The target is a bacterial protein containing an AtuA-like ferredoxin-fold domain. Its binding site spans two helices, a strand and nearby loops, and the binder is a nanobody.

Target sequence: MKLWEIAHSRTGDKGNISNVSLIAYDAKDFEMLKEKVTPERVKEHFKGMVHGDVVRYELPNIHALNFVMYAALGGGVTRSLSVDMHGKGLSSYLLDMEI

Starting nanobody: QVQLVESGGGLVQAGDSLRLSCAASGRASNRLSKAWFRQAPGKEREFVAAITPVDDDTYYADSVRGRFTISKDNAKNTVNLRMNSLKSEDTAIYYCAAKPGDEPYFLKLPEAYSYWGQGTQVTVSS

Folding the sequences together gives this model.
């Protein structure tokens, strides 16, 4: 199952820090997102592109997760990761994760 | 599996209108952004129009703005392209495409799209 089947996503950037949200369409799927979409899995999914830490925040009121990604080694440019994700963008790349 | 099937292409005269339809199928396929791209012989595939799944935001290439309208029918899970004031320059194979996410910059990039139809030919004669 792909994440885009059960969730949508939005991105934001500030300097070399990128954030990406993962918002369940249905509240019943939020527990599965919390269980399956860990910071470790997100970092592995983005390997080669995100070289710093991935930190997860929970927003239970809206059944969402927010991932803050630090591009410490690969973030020497001012351009965000959302521009260069193989032409897909950060949110689209996350939403292609298989769970 | 997501599948996309285009229909409605044909041969028309300059100034005519034509309506293309894209039937989407597959689990949750209504949660994907949808777009039309076109490719004329000897040219690269170019963006025509896109529509987002949640907010129904629409985006158009400058060459078609004001003449073409993208819309969707959620009940039929279809995406339509109404093409008015057709020109010979609009002659191309028109492709329906779908992708996860709705970020505006990436809606116009063909490499961002994961699912593609087989295309439908539109020919505009003078």
């Amino acid at each position: 199952m792909k994440l885009w089947e059960i969730a949508h996503s939005r991105t934001g950037d500030k300097g070399n820090i990128s954030n990406v949200s993962l918002i369940a369409y249905d509240a019943k799927d939020f527990e599965m997102l919390k269980e399956k979409v860990t910071p470790e899995r997100v970092k592995e999914h983005f390997k080669g592109m995100v070289h710093g830490d991935v930190v997860r925040y929970e927003l239970p009121n809206i059944h969402a997760l927010n991932f803050v990604m630090y591009a410490a080694l690969g973030g020497g440019v001012t351009r965000s990761l959302s521009v260069d994700m193989h032409g897909k963008g950060l949110s689209s790349y996350l939403l292609d994760m298989e769970i | 599996q997501v599948q996309l099937v285009e229909s409605g292409g044909g041969l028309v005269q300059a100034g005519d209108s034509l309506r293309l339809s894209c039937a989407a199928s597959g689990r949750a396929s209504n949660r994907l952004s949808k777009a039309w791209f076109r490719q004329a012989p000897g040219k690269e595939r170019e963006f025509v129009a896109a529509i987002t799944p949640v907010d129904d935001d629409t985006y158009y290439a400058d060459s078609v703005r004001g003449r073409f309208t993208i819309s969707k029918d959620n009940a039929k899970n279809t995406v339509n392209l109404r093409m008015n004031s057709l020109k010979s320059e609009d002659t191309a194979i028109y492709y329906c495409a779908a992708k996860p996410g709705d970020e505006p910059y990436f809606l116009k990039l063909p490499e961002a799209y994961s699912y593609w139809g087989q295309g439908t030919q539109v020919t505009v004669s003078s």

On the target, the site includes helix residues W4, E5, S91, S92, L95 and D96, the strand from H8 to T11, and loop residues Y25, D26 and H86 to G89. Numbering runs sequentially along each chain, not by an antibody scheme, and every replacement is in the binder. All structures and changes in binding are computed, and none has been checked by measurement.

## Mutant 1: R27H+D102N+Y105F

R27H+D102N+Y105F is predicted to bind far worse than the starting design. In CDR1, R27 forms a salt bridge with target E5, whereas in CDR3, D102 only grazes target S9 and Y105 has no steady partner. The mutant cannot be placed reliably on the target. Histidine's shorter, mostly neutral side chain may be to blame, but no replacement is isolated.

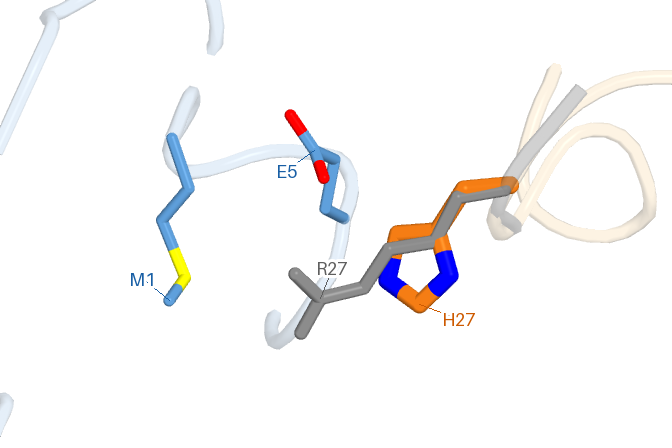
R27H near target M1 and E5, with the old side chain gray, the new one orange and target residues blue. These views use one predicted model apiece and draw its polar contacts as dashes; the text follows the consensus of the predictions, so the two can differ.

## Mutant 2: R31K+S114G

R31K+S114G may make the binder less potent than the starting design, by prediction. In CDR1, R31 hydrogen-bonds to the backbone of target E5 and rests against target Y25. Lysine keeps only the packing, suggesting that charge alone cannot replace arginine's branched, hydrogen-bonding tip. In CDR3, G114 also loses serine's faint contact with target K88 and D96.

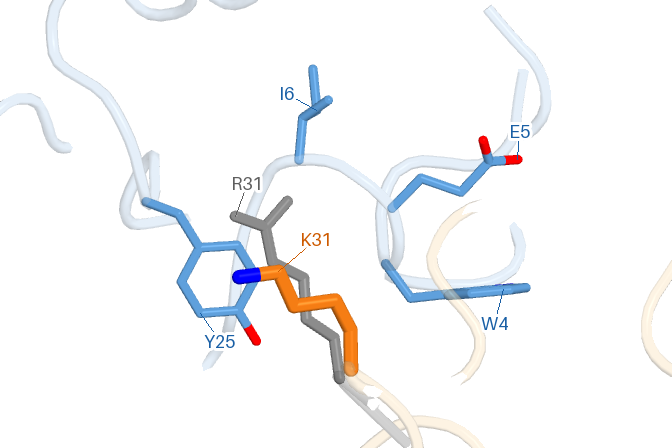
R31K beside target W4, E5, I6 and Y25.

## Mutant 3: F106L+S114Y

The expectation is that F106L+S114Y weakens binding. F106 in CDR3 lies against target S82, V83 and G87 to G89, while the smaller leucine only skims the area. Y114 gains packing on target K88 and D96 and a hydrogen bond to the S92 backbone, but these apparently do not compensate.

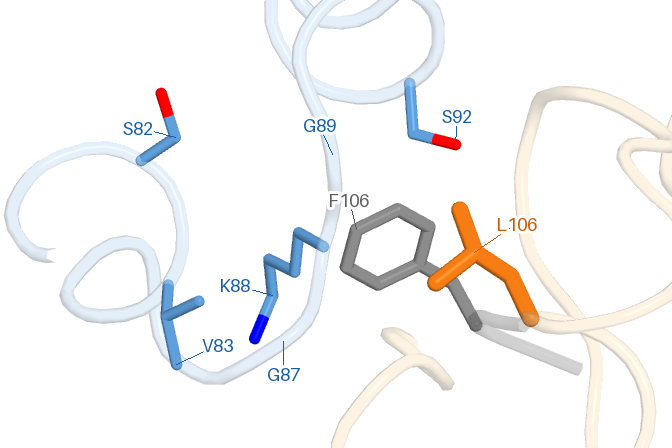
F106L with target S82, V83, G87 to G89 and S92.

## Mutant 4: R31L+F106V

With R31L+F106V, the modelled result is far worse binding, with no dependable bound structure. Leucine cannot supply R31's hydrogen bond to target E5, and valine is probably too short to cover the loop beneath F106. Either loss could be responsible.

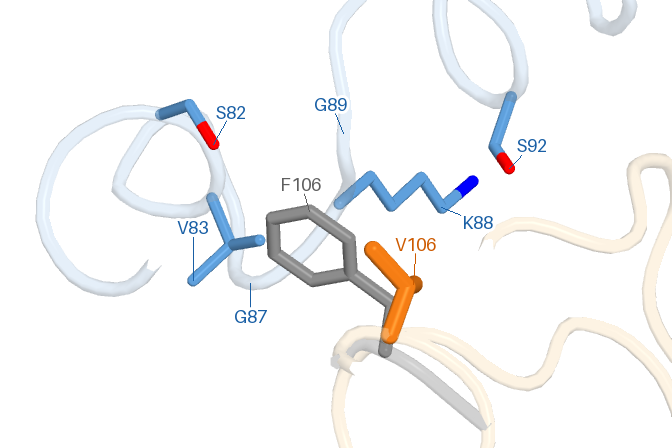
F106V with target S82, V83, G87 to G89 and S92.

## Mutant 5: R27Y+F106Y

R27Y+F106Y should leave predicted potency about level with the starting design. Y27 trades the salt bridge to target E5 for packing. Y106 keeps a ring over target G87 to G89 and adds hydrogen bonds to D84 and the S82 backbone. A loss and a gain may cancel, and neither replacement is kept.

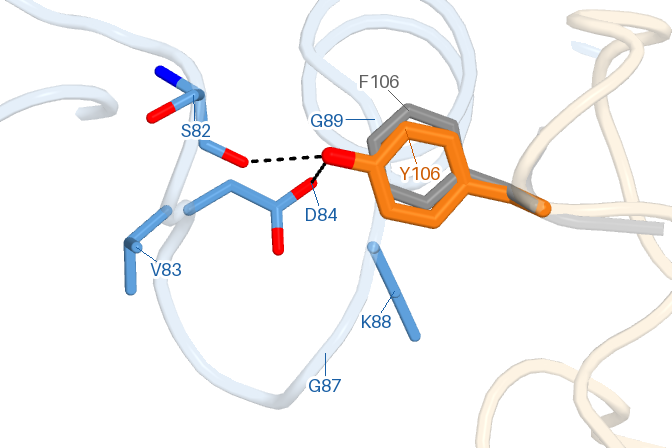
F106Y with target S82 to D84 and G87 to G89.

## Mutant 6: A28K+R31Y+P100L

A28K+R31Y+P100L is expected to weaken binding greatly. A28 in CDR1 sits against target E5, close to R31's hydrogen bond. P100 in CDR3 nestles against target W4 and L95 while its backbone bonds to S92. With all three replaced, no reliable binding mode emerges and the damage cannot be apportioned.

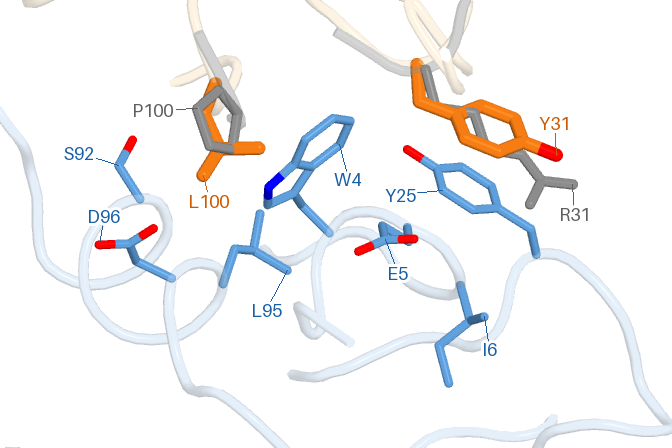
P100L and R31Y with target W4 to I6, Y25, S92, L95 and D96.

## Mutant 7: K99M

For K99M, the prediction is weaker binding. K99 in CDR3 hydrogen-bonds to target S92, which methionine merely brushes. Binder E103 also loses its bond to target S91. A new bond from binder S114 to target K88 seems insufficient to offset these polar losses.

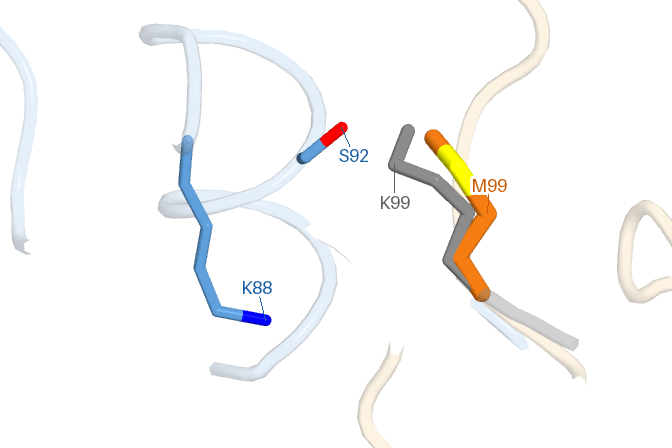
K99M near target K88 and S92.

## Mutant 8: E103V

E103V is predicted to leave the binder far less potent than the starting design. E103 in CDR3 hydrogen-bonds to target T11 and S91, tying the loop to both a strand and a helix. Valine's side chain can do neither, which plausibly explains why the mutant finds no convincing placement.

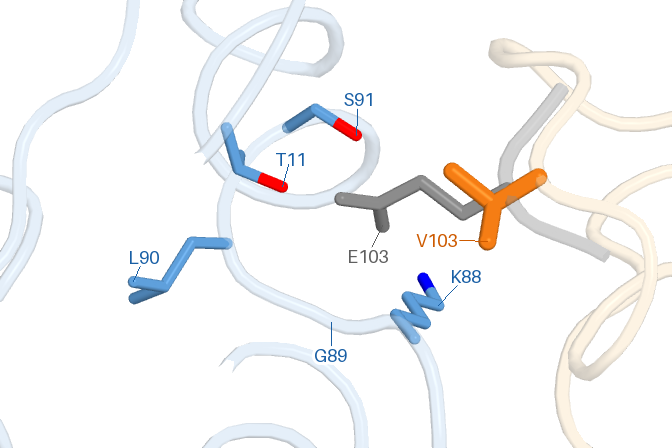
E103V with target T11 and K88 to S91.

## Mutant 9: R31Y

R31Y on its own is expected to weaken binding sharply, leaving the complex unresolved. Tyrosine might pack against target Y25, but its rigid ring probably cannot reproduce arginine's reach to the E5 backbone. This replacement alone could account for the outcome of mutant 6.

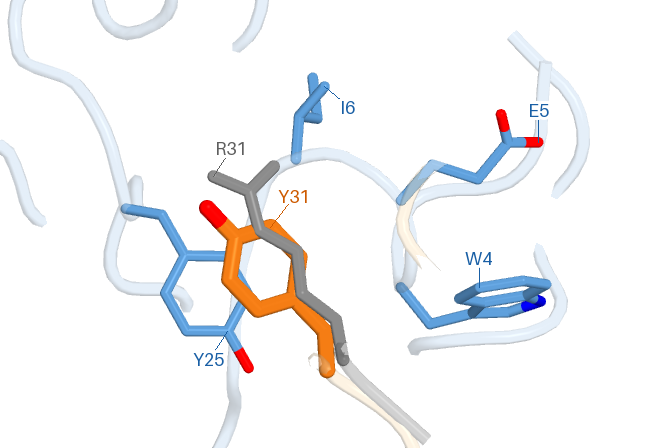
R31Y beside target W4, E5, I6 and Y25.

## Mutant 10: D102N+S114R+Y115R

D102N+S114R+Y115R binds worse in the model. N102 only grazes target S9 and R10, and R114 finds no steady partner, perhaps because target K88 shares its charge. Y115 in CDR3 packs against target W4, a contact that arginine largely gives up. New contacts from binder E103 do not rescue the combination.

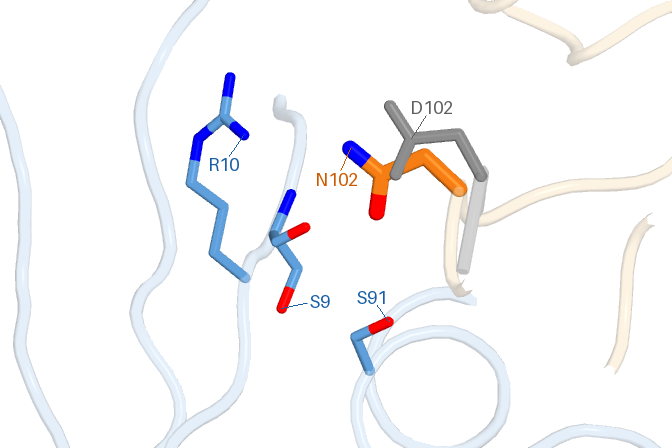
D102N near target S9, R10 and S91.

## Mutant 11: F106Y+S114D

F106Y+S114D is predicted to make the binder more potent than the starting design. Y106 covers target D84 and G87 to G89 and hydrogen-bonds to the S82 backbone. D114 turns a faint contact into a salt bridge with target K88, despite the like charge of target D96 nearby. Both gains are plausible contributors, and the pair carries forward as the best design so far.

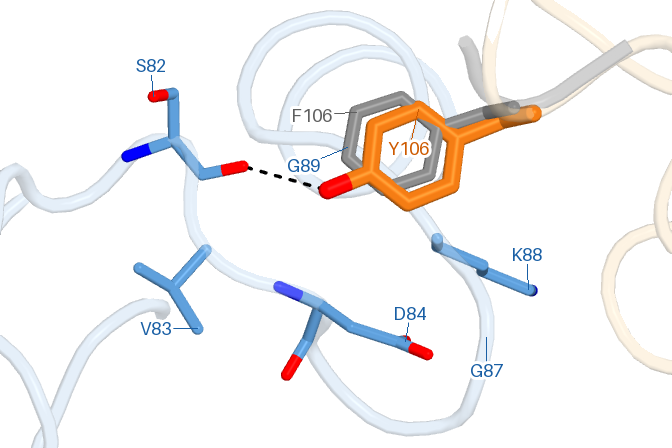
F106Y with target S82 to D84 and G87 to G89.

## Mutant 12: P100Y

The model suggests that P100Y greatly weakens binding relative to the best design so far. Proline fits against target W4 and L95 and restrains the CDR3 backbone. The tyrosine mutant has no trustworthy bound arrangement. As with leucine in mutant 6, added bulk or lost rigidity may be the problem.

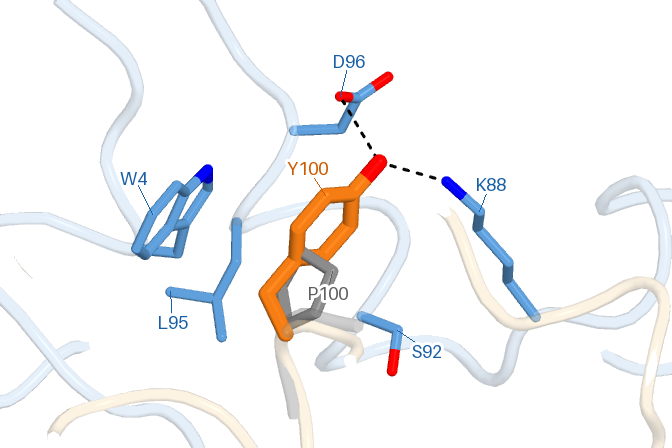
P100Y with target W4, K88, S92, L95 and D96.

## Mutant 13: V54F+D102P

With V54F+D102P, predicted binding is far worse. In CDR2, phenylalanine packs on target H8 and Y25 just as valine does. D102, however, forms a salt bridge with target R10 in the best design so far, and proline only brushes S9 and S91. The lost charge and a constrained backbone are likely suspects, though crowding by F54 remains possible.

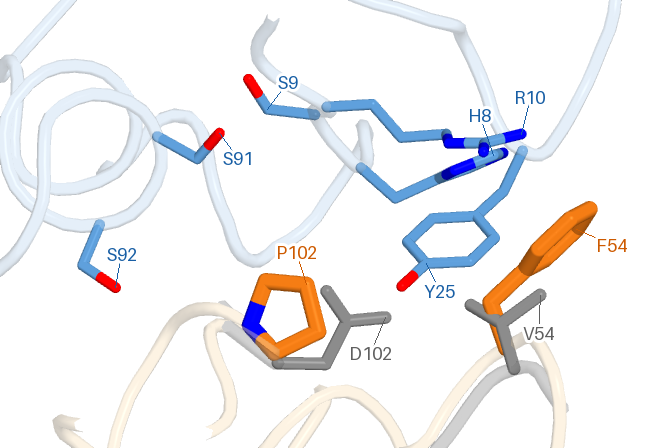
V54F and D102P with target H8 to R10, Y25, S91 and S92.

## Mutant 14: G101M

G101M raises predicted potency above the best design so far. G101 in CDR3 scarcely meets target S92 and L95, whereas M101 makes a backbone-to-backbone hydrogen bond with S92. Binder P100 gains packing on S92 and binder D102 engages target G89, while the bonds from K99 to target S92 and E103 to target T11 disappear. The benefit seems to come from reseating the loop, and G101M is kept.

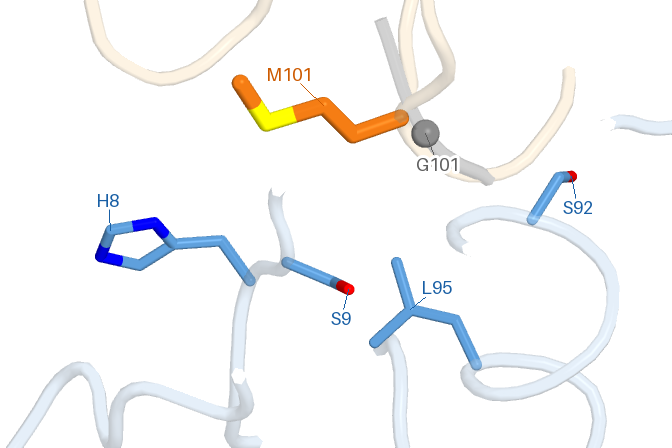
G101M with target H8, S9, S92 and L95.

## Mutant 15: Y106N

Y106N is expected to weaken binding. Asparagine hydrogen-bonds to the backbone of target G87 but gives up the ring's packing on S82, K88 and G89. Binder D55 in CDR2 also loses a salt bridge with target R10. Together with the leucine and valine mutants, this suggests that the glycine-rich target loop prefers a broad, flat side chain.

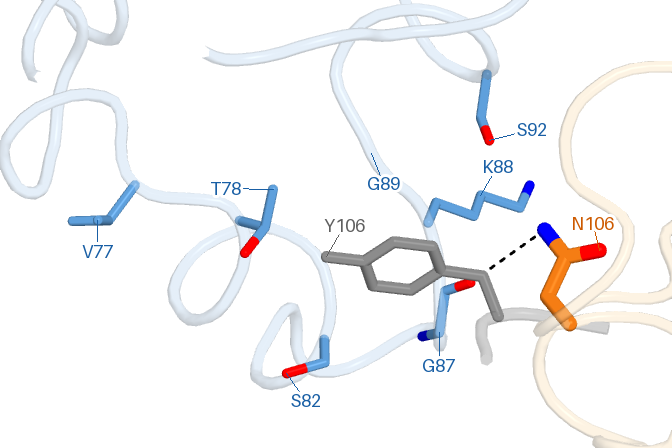
Y106N with target V77, T78, S82, G87 to G89 and S92.

## Mutant 16: K99M+L109S+A112G

For K99M+L109S+A112G, the prediction is stronger binding. M99 contacts the target as lightly as K99 now does, S109 drops leucine's packing on target G87, and G112 loosens alanine's contact with G87 and K88. These changes do not explain a gain, but binder M101 now packs on target H8 and D102 bonds to target S92, while E103 leaves target T11.

Smaller side chains may let CDR3 settle differently. Unlike in mutant 7, K99 has no hydrogen bond to lose, which may make methionine tolerable. All three replacements join the best design so far.

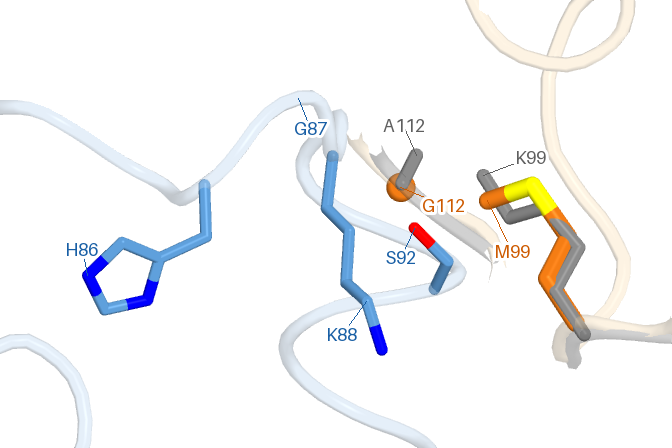
A112G and K99M with target H86 to K88 and S92.

## Mutant 17: R31F+D55F+Y106M

R31F+D55F+Y106M is modelled as far less potent than the best design so far, with no credible placement. R31 now adds a salt bridge with target D26 to its earlier contacts, and D55 pairs with target R10. Phenylalanine can form neither bridge, and methionine removes the ring lying on target K88 and G89. Any of these could contribute.

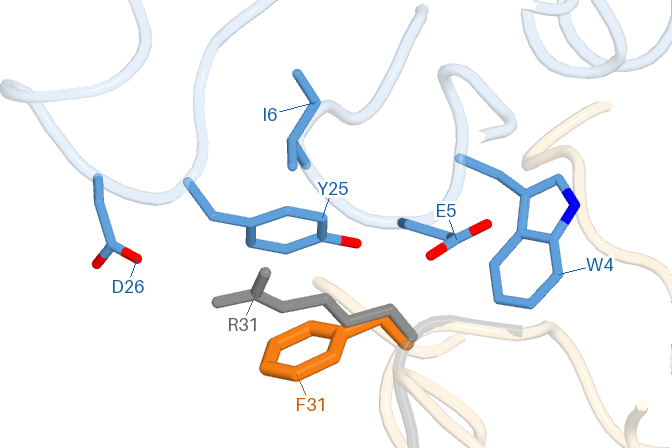
R31F, laid onto the earlier design's pose, with target W4 to I6, Y25 and D26.

## Mutant 18: L32Q+Y115S

The expectation is that L32Q+Y115S greatly weakens binding. L32 in CDR1 and Y115 in CDR3 both pack against target W4. With polar replacements, the complex cannot be modelled reliably, probably because the tryptophan loses much of its hydrophobic cover.

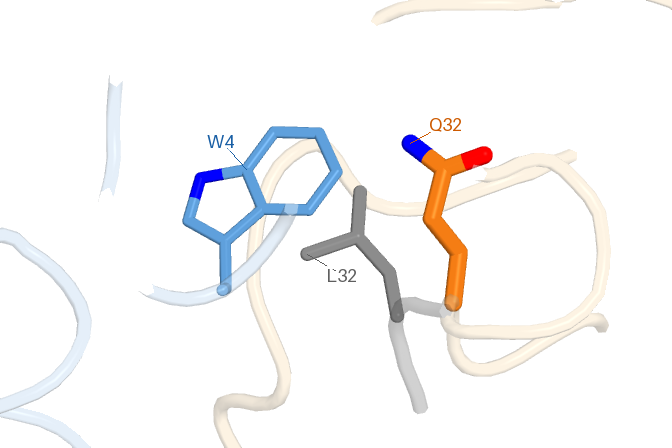
L32Q beside target W4.

## What the target wants

The overall best design is mutant 16, which carries K99M+G101M+F106Y+L109S+A112G+S114D. It is predicted to bind far better than the starting nanobody, with a confidently modelled interface.

Final nanobody: QVQLVESGGGLVQAGDSLRLSCAASGRASNRLSKAWFRQAPGKEREFVAAITPVDDDTYYADSVRGRFTISKDNAKNTVNLRMNSLKSEDTAIYYCAAMPMDEPYYLKSPEGYDYWGQGTQVTVSS

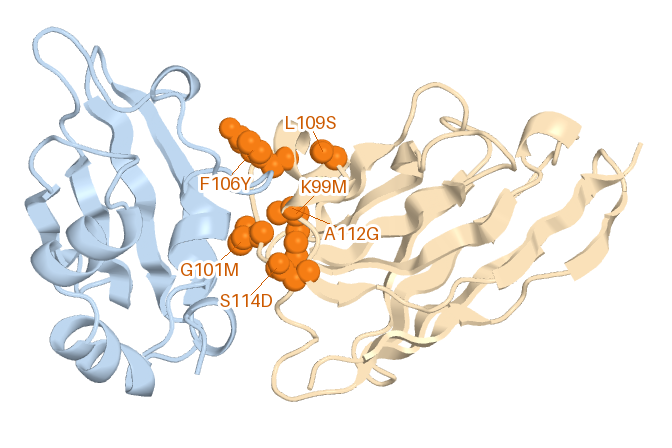
The final complex, with the target pale blue, the binder pale orange and side chains that differ from the start as orange spheres.

The predictions favor hydrophobic cover for target W4, supplied by binder V2, L32, P100 and Y115, and an aromatic ring at binder position 106 over target K88 and G89. They also favor matched charges: binder R27 with target E5, R31 with D26, D55 with R10 and D114 with K88. Arginine appears especially suitable at 31, where it also reaches the target's E5 backbone and Y25.

In CDR3, the favored arrangement has proline at 100, methionine at 101 and aspartate at 102, all engaging target S92. Small residues at 109 and 112 accompany the best result, though only as part of a combination.

The predictions argue against replacing R31, enlarging P100, removing the ring at 106 or putting polar side chains around target W4. They also discourage making a hydrogen-bonding residue nonpolar while its bond is in use, as with K99 and E103 in the starting design. Neither position bonds to the target in the final model, so judge each replacement against the current interface.